# Substitutions in a minibinder against SsrA-binding protein

The starting design is a 90-residue minibinder that meets its target mainly through its first helix and third strand. The target is SsrA-binding protein from an unclassified Elusimicrobiota bacterium, and the sequence shown may be one domain of it.

Target: MSPSNKKENSIKTISRNRRVHLRFTILESLEAGIVLHGYEVKSLREGKAQIEDGLVRIQNGEIFLMNAHIAPYAHLAHADYNPTRTRKLLLHKTEINRLFNKVQLKELTLVPLEVYFKNGKVKLSIGLAQGKKREDRREEIKKREVEREIRRKYKA

Starting design: GLSEEEIIKILKKLLKIQKKMSKALDAASAGKASKKEFKKLLKEANKEADKLELEEDEEIERQVGGYTAYAGRDPKNGRTIVNLIKTPSQ

Co-folded model of the target and the binder:
Amino acid sequence: MSPSNKKENSIKTISRNRRVHLRFTILESLEAGIVLHGYEVKSLREGKAQIEDGLVRIQNGEIFLMNAHIAPYAHLAHADYNPTRTRKLLLHKTEINRLFNKVQLKELTLVPLEVYFKNGKVKLSIGLAQGKKREDRREEIKKREVEREIRRKYKA
Amino acid sequence: GLSEEEIIKILKKLLKIQKKMSKALDAASAGKASKKEFKKLLKEANKEADKLELEEDEEIERQVGGYTAYAGRDPKNGRTIVNLIKTPSQ
Repeated sequence: MSPSNKKENSIKTISRNRRVHLRFTILESLEAGIVLHGYEVKSLREGKAQIEDGLVRIQNGEIFLMNAHIAPYAHLAHADYNPTRTRKLLLHKTEINRLFNKVQLKELTLVPLEVYFKNGKVKLSIGLAQGKKREDRREEIKKREVEREIRRKYKA
Repeated sequence: GLSEEEIIKILKKLLKIQKKMSKALDAASAGKASKKEFKKLLKEANKEADKLELEEDEEIERQVGGYTAYAGRDPKNGRTIVNLIKTPSQ
């Protein structure tokens, strides 16, 4: 029996944002790398990520994934680890600039679509989306306030 | 319902429209054009998506030209939504 049952490209889905497909029109998608701690990668191998509440933002020519949840990996996570910490994404500068210009059109936003392993590295699929953003923006503000309060009260 | 070949034909056309919409949006965001062409293409995409004739709870997931197509009905307004997302293997 040949090894044809094995995927030739090592792609392993970790989490998909299923709800975004039916709430937004995705106009384009692209792949980015993500800067992670080693213990975050271990949590991702166990599938412990939730990206549905995540946001993608461009700031000062850099692109970030905000409010995505990656669970702490037991003994390896630092005591003050924030599971929803902002994470830098890796994308070519020309692509970041192109996306920045598009999101200035007010009706467009960047959303996380899927996080996966590709050849042992974690990748994020980002969507340029058109849709109603008022509810998502309001929830984002509320989550920032809760996150700030938790940080103040529960992190050393 | 539609044959597999008919579904793929619709999805391939939608992929072409999506790429045209992306180019129209590039031009508009650069200040080189209005959003009129983008809005026209969006209407064409919606009309083409409706040809799938999805039932209320029906969802489709198919591979087309290096993209994964997700199609379903918006539960609030019943409109057919088709999203084409680049498949990670590319």

All structures and outcomes here are computed, and none is measured.

On the binder's first helix, Gln18 and Leu25 rest against target Leu27, as does Phe38 from the second helix. Binder Ser22 hydrogen-bonds to target Glu28, Asp26 forms salt bridges with target Arg98 and Lys102, and Ser29 lies against the target helix bearing Leu105.

On the binder's third strand, Asn83 and Lys86 form hydrogen bonds along the target stretch from His21 to Ser29. Nearby, binder Tyr70 leans on target His21, Glu61 pairs with target Arg16, and Pro88 sits against target Ile11 and Tyr116.

Each design is built from and compared with the best so far, called the working design.

## L42F

The predicted effect of L42F is neutral. Leu42, on the second helix, only grazes target Thr25 and Gln130. Phenylalanine makes fuller contact with both, but covering these polar side chains seems to earn little. Leucine stays.

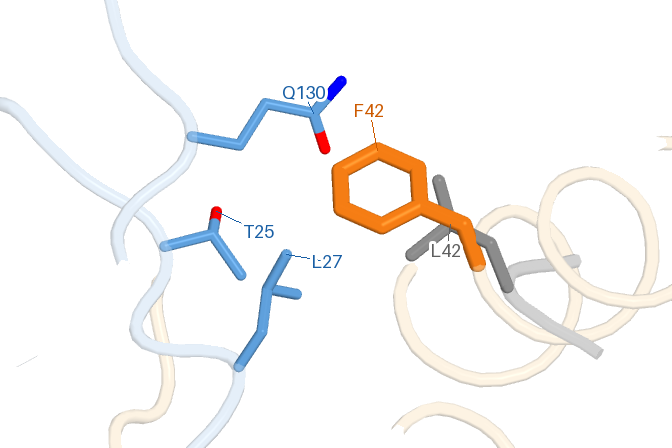
L42F beside target Thr25, Leu27 and Gln130, with the old side chain gray, the new one orange and target residues blue. Here and below, any dashes link polar atoms that lie close in one sampled model; some don't hold up in repeat predictions, and the text doesn't count them.

## S22P

With S22P, the design is predicted to bind worse. Proline still touches target Glu28 but cannot make serine's hydrogen bond, and it may distort the first helix. Binder Gln18 also leaves target Leu27, and Lys86 loses its backbone bond to target Ser29. Serine is retained.

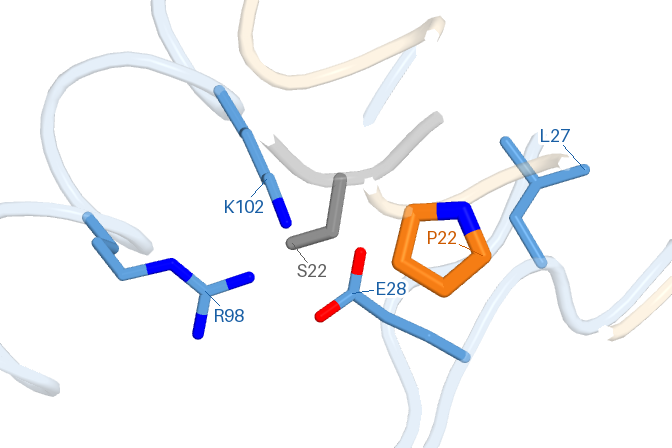
S22P with target Leu27, Glu28, Arg98 and Lys102.

## F38Y and Y70E

Together, F38Y and Y70E have a negative predicted effect. Tyr38 stays against target Leu27 and hydrogen-bonds to target Gln130. Glu70, on the second strand, trades tyrosine's contact with target His21 for a salt bridge to Arg16. The new polar bonds may not repay the lost ring contact, though either substitution could be responsible. Neither is kept.

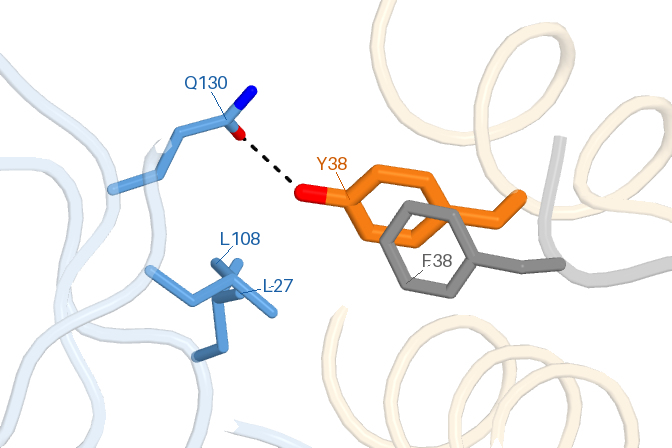
F38Y with target Leu27, Leu108 and Gln130.

## F38N and Y70D

The design carrying F38N and Y70D is predicted to bind far worse and has no reliable modelled placement. Small polar side chains replace the rings that lay against target Leu27, Gln130 and His21. Losing that surface is a plausible cause, but the two positions cannot be separated. Both rings stay.

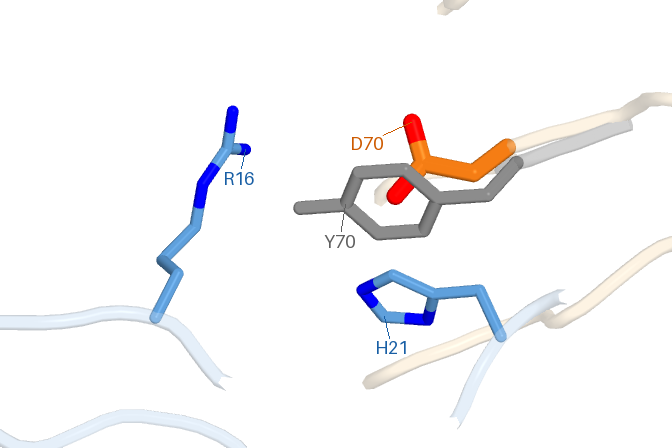
Y70D near target Arg16 and His21, with the variant laid onto the earlier design's pose.

## E55D

E55D leaves predicted binding essentially unchanged. Neither glutamate nor the shorter aspartate makes lasting contact with the target from this loop, so length probably matters little. Glu55 remains.

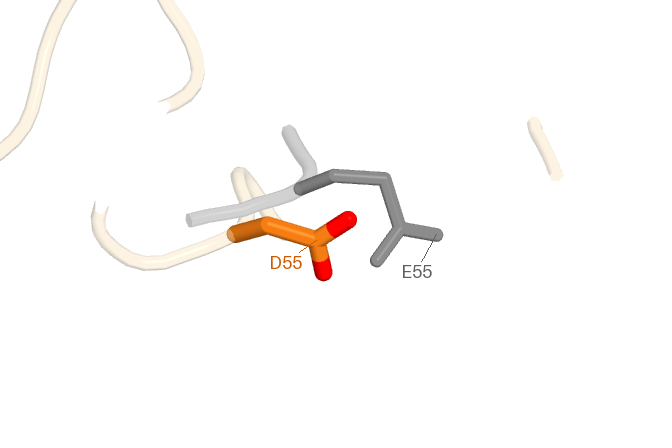
E55D, with no target residue close enough to be drawn.

## Q18F

For Q18F, the predicted effect is strongly negative. Gln18 lies against target Leu27, which might seem a good partner for phenylalanine, yet the design has no dependable pose. The rigid ring may not fit where a flexible side chain does, but no contacts are available to confirm this. Glutamine is kept.

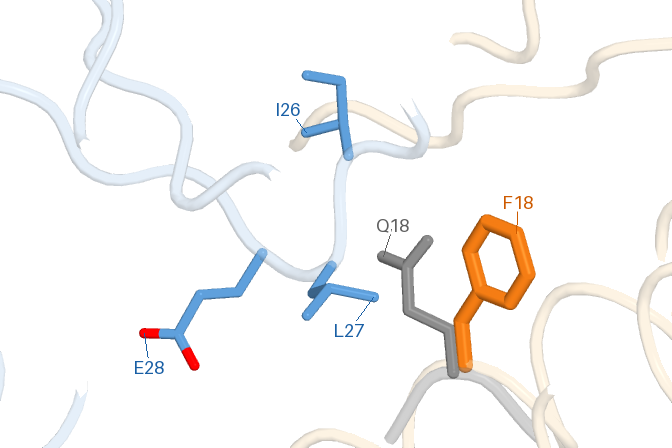
Q18F with target Ile26, Leu27 and Glu28.

## L25G and D26G

Combining L25G and D26G gives a design predicted to bind far worse, with no trustworthy placement. Glycines offer neither leucine's nonpolar contact with target Leu27 and Leu108 nor aspartate's charge for target Arg98 and Lys102. They may also loosen the first helix. The pair is dropped.

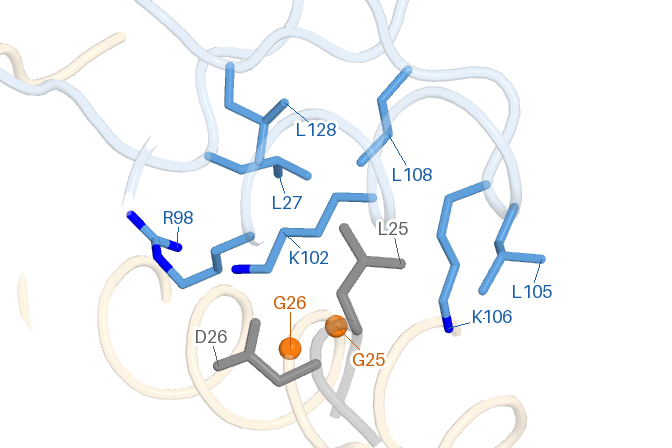
L25G and D26G with target Leu27, Arg98, Lys102, Leu105 and Leu108.

## L25F and L84F

The predicted effect of L25F with L84F is negative. Phe25 reaches the same target leucines as Leu25, while Phe84 brushes target Ile26 and Ser29 from a third-strand position that had no steady contact. Binder Ser22 loses its bond to target Glu28, and binder Ser29 leaves target Asn101. Added bulk at either position may nudge the helix aside. Both leucines remain.

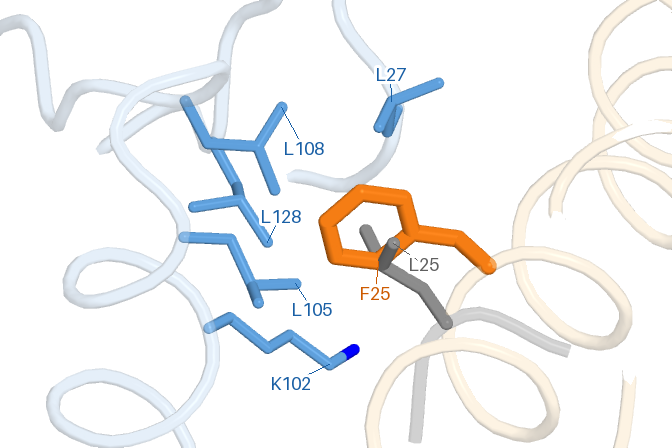
L25F with target Leu27, Lys102, Leu105 and Leu108.

## L42M and R73Y

With L42M and R73Y, the design is predicted to bind far better. Met42 settles against target Thr25, which leucine only skimmed. On the second strand, Arg73 had faint contact with target Leu22, whereas Tyr73 hydrogen-bonds to target Glu145 and lies against Arg148.

The binder shifts, giving up some contacts, including that of Ile81 with target Leu22. Binder Glu53 and Glu55 now form salt bridges with target Lys155 and Arg152, and the Leu54 backbone bonds to target Arg148. Replacing a positive charge with a neutral ring plausibly eases the approach to this basic region, although neither substitution is tested alone. This becomes the working design.

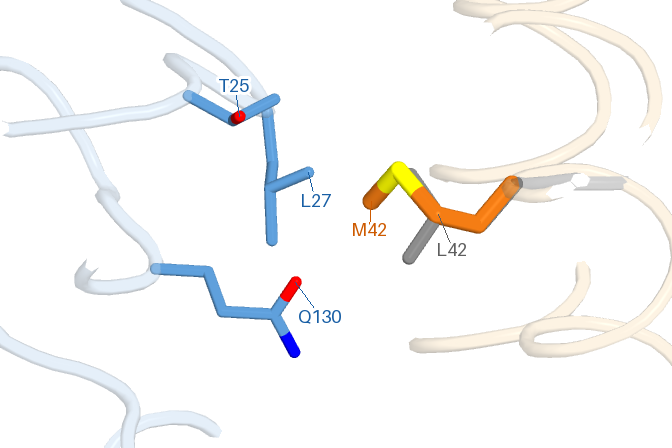
L42M with target Thr25, Leu27 and Gln130, with the old binder laid onto the new pose.

## E55D on the L42M, R73Y design

In this setting, E55D makes no clear difference to predicted binding. Glu55 now pairs with target Arg152, and aspartate pairs with both Arg148 and Arg152. However, binder Glu53 loses its bridge to target Lys155 and Gln90 its bond to target Asn119, so gains and losses may cancel. Glutamate stays.

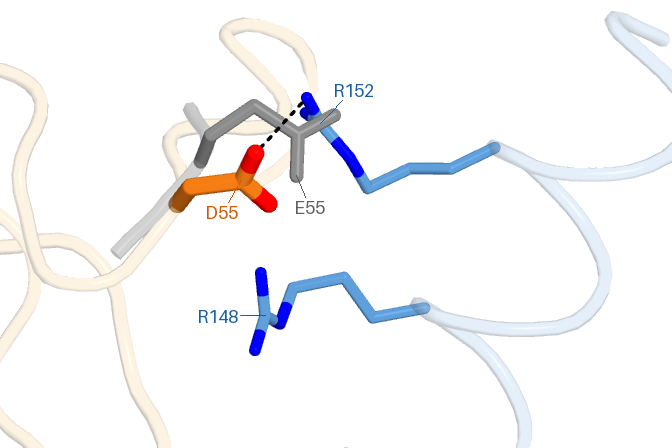
E55D with target Arg148 and Arg152.

## D26E

D26E has a strongly negative predicted effect. Glutamate keeps the salt bridges to target Arg98 and Lys102 but loses aspartate's snug contact with the latter. Along the helix, binder Gln18, Ser22 and Ser29 lose contacts with target Leu27, Glu28 and Asn101, respectively. The extra methylene probably displaces the helix, showing how a substitution can conserve charge yet spoil a fit. Asp26 is retained.

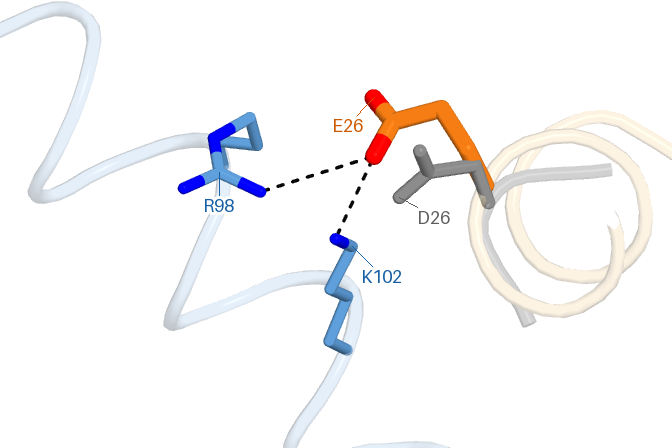
D26E with target Arg98 and Lys102.

## I81L

The I81L design is predicted to bind far worse. In the working design, Ile81 on the third strand touches target Lys132, whereas leucine meets Thr25. Binder Asn77 loses a backbone bond to target Arg144, and Glu53 its bridge to target Lys155. Side-chain shape seems to matter, though these contacts do not fully explain so large a drop. Leucine is not adopted.

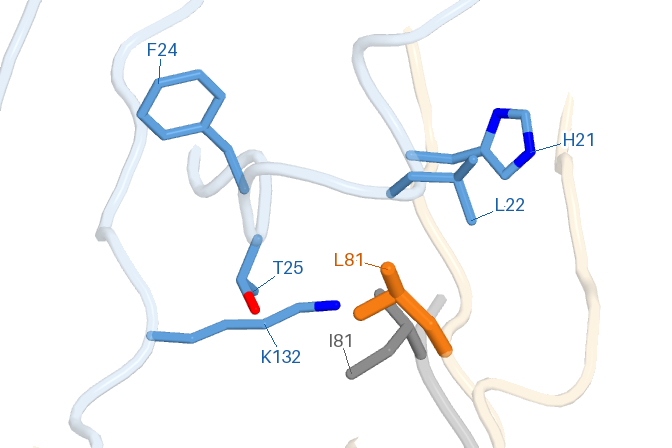
I81L with target His21, Leu22, Phe24, Thr25 and Lys132.

## I81W

For I81W, the predicted effect is positive. Tryptophan leaves isoleucine's partner, target Lys132, and spreads across target His21 and Leu22. Its broad ring probably covers a surface that neither smaller side chain reaches in this pose. Binder Met21 also gains contact with target Leu27, and Phe38 with target Gln130. The salt bridges from binder Glu53 and Glu55 disappear, suggesting that they are dispensable. Trp81 joins the working design.

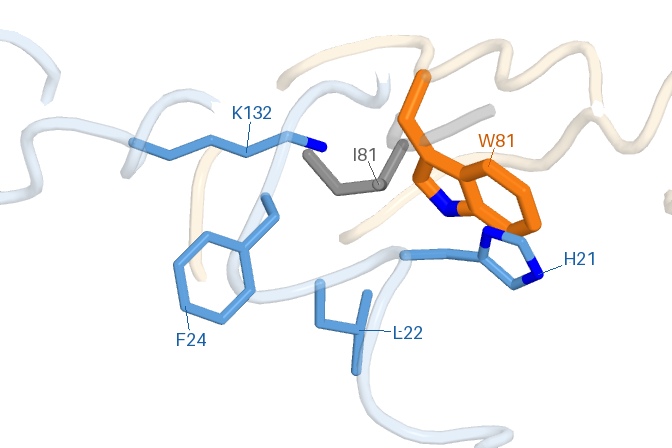
I81W with target His21, Leu22, Phe24 and Lys132.

## Q90N

Predicted binding holds level with Q90N. Both amides touch target Asn9, and asparagine adds a hydrogen bond to target Asn119. At the binder's C-terminus, such a bond may be too mobile to contribute much. Gln90 stays.

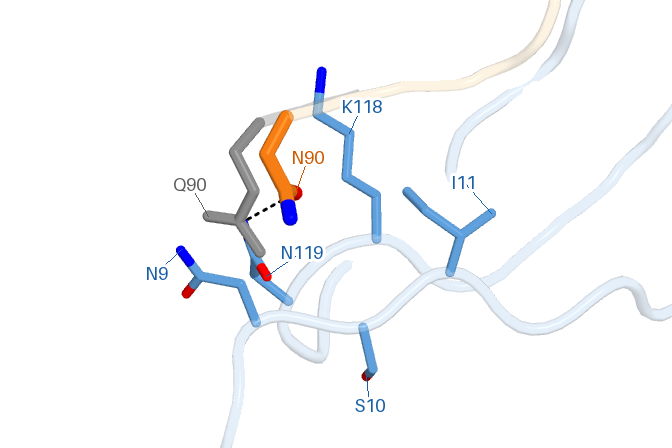
Q90N with target Asn9, Ser10, Ile11, Lys118 and Asn119.

## M21W and R79W

M21W plus R79W is predicted to bind about as well as the working design. Trp21 keeps methionine's contact with target Leu27, bonds to its backbone and reaches target Thr25. Trp79 removes a positive charge beside target Arg137 and extends to Lys132, Arg134 and Ile141. Meanwhile, binder Leu25 leaves target Leu108 and Ser89 loses its backbone bond to target Lys118, perhaps offsetting the gains. Neither tryptophan is carried forward.

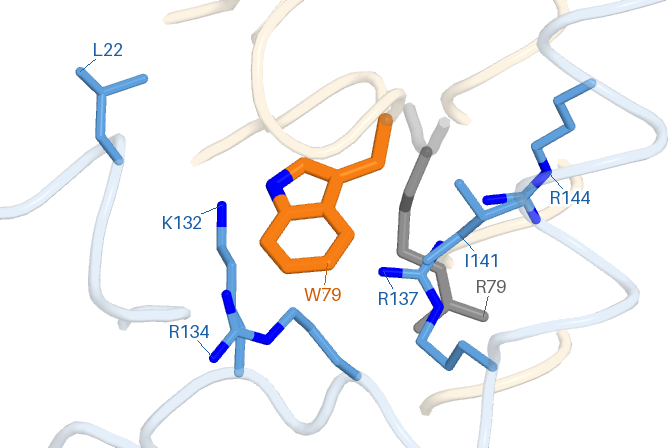
R79W with target Lys132, Arg134, Arg137 and Ile141.

## K35D

K35D has no appreciable predicted effect. Lys35, in a loop, only glances off target Leu105, and aspartate makes no persistent contact. The position seems too peripheral for a charge reversal to matter. Lysine remains.

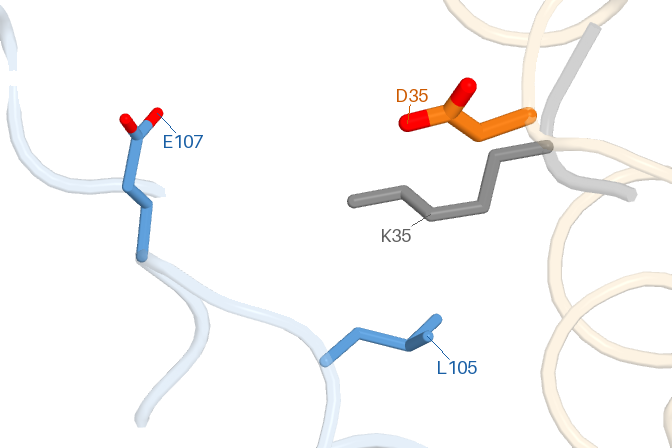
K35D with target Leu105 and Glu107.

## M21L and R79E

The predicted effect of M21L with R79E is neutral. Leu21 has less contact with target Leu27 than methionine does. Glu79 removes the like charge beside target Arg137 but only grazes Arg144. Binder Glu55 and Tyr73 regain their bonds to target Arg152 and Glu145, so small changes may balance out. The working design is unchanged.

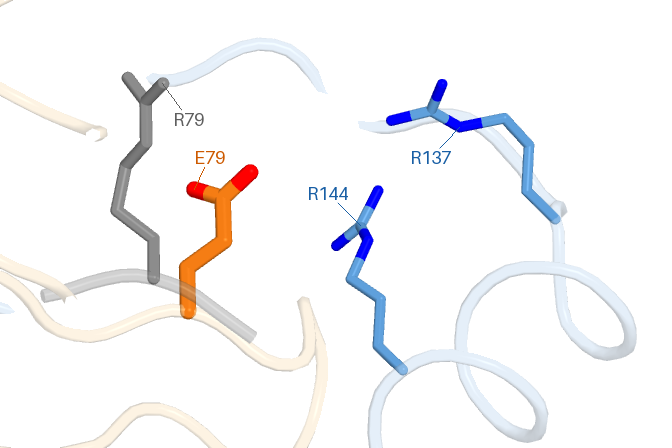
R79E with target Arg137 and Arg144.

## K86M and P88L

With K86M and P88L, the design is predicted to bind worse. Met86 preserves the backbone bond to target Ser29. Leu88 keeps proline's partners, target Ile11 and Tyr116, and adds Glu114, but binder Ser89 loses its bond to target Lys118. Proline may hold this tail in shape, although losing lysine could also matter. Both substitutions are set aside.

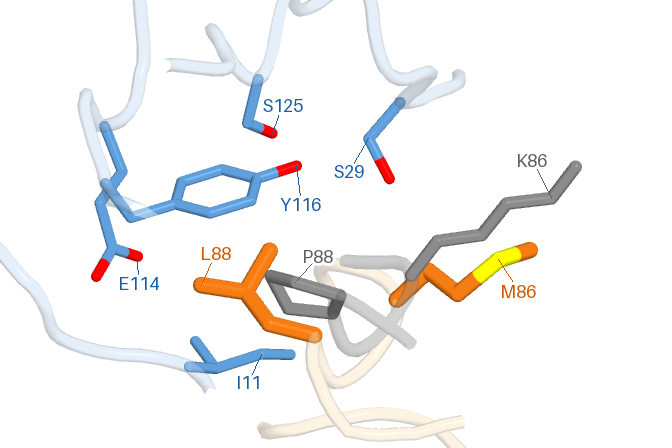
P88L and K86M with target Ile11, Ser29, Glu114 and Tyr116.

## The final design

The best design overall carries L42M, R73Y and I81W. It is predicted to bind far better than the starting design, and its interface is modelled with confidence.

Final design: GLSEEEIIKILKKLLKIQKKMSKALDAASAGKASKKEFKKLMKEANKEADKLELEEDEEIERQVGGYTAYAGYDPKNGRTWVNLIKTPSQ

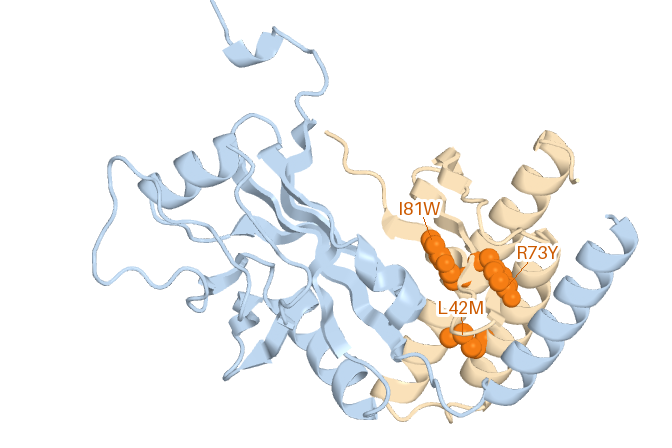
The final complex, with the target pale blue, the binder pale orange and side chains that differ from the start as orange spheres.

## What this target wants from a binder

The predictions favor a closely fitted first helix: binder Gln18 and Leu25 against target Leu27, Ser22 bonding to target Glu28, and a short acidic Asp26 beside target Lys102. On the third strand, they favor a broad aromatic at position 81 over target His21 and Leu22, with the hydrogen bonds of binder Asn83 and Lys86 running alongside.

They also favor flexible, nonpolar Met42 against target Thr25 together with neutral, aromatic Tyr73 against target Arg144 and Arg148. Evidence for keeping binder Phe38, Tyr70 and Pro88 likewise comes only from paired substitutions. Binder positions 21, 35, 55, 79 and 90 appear tolerant of the changes tried.

The predictions argue against phenylalanine at binder position 18, proline at 22, glutamate at 26, leucine at 81 and glycines at 25 and 26 together. On this target, an extra hydrogen bond or salt bridge at the edge appears to be worth less than a good fit at the center.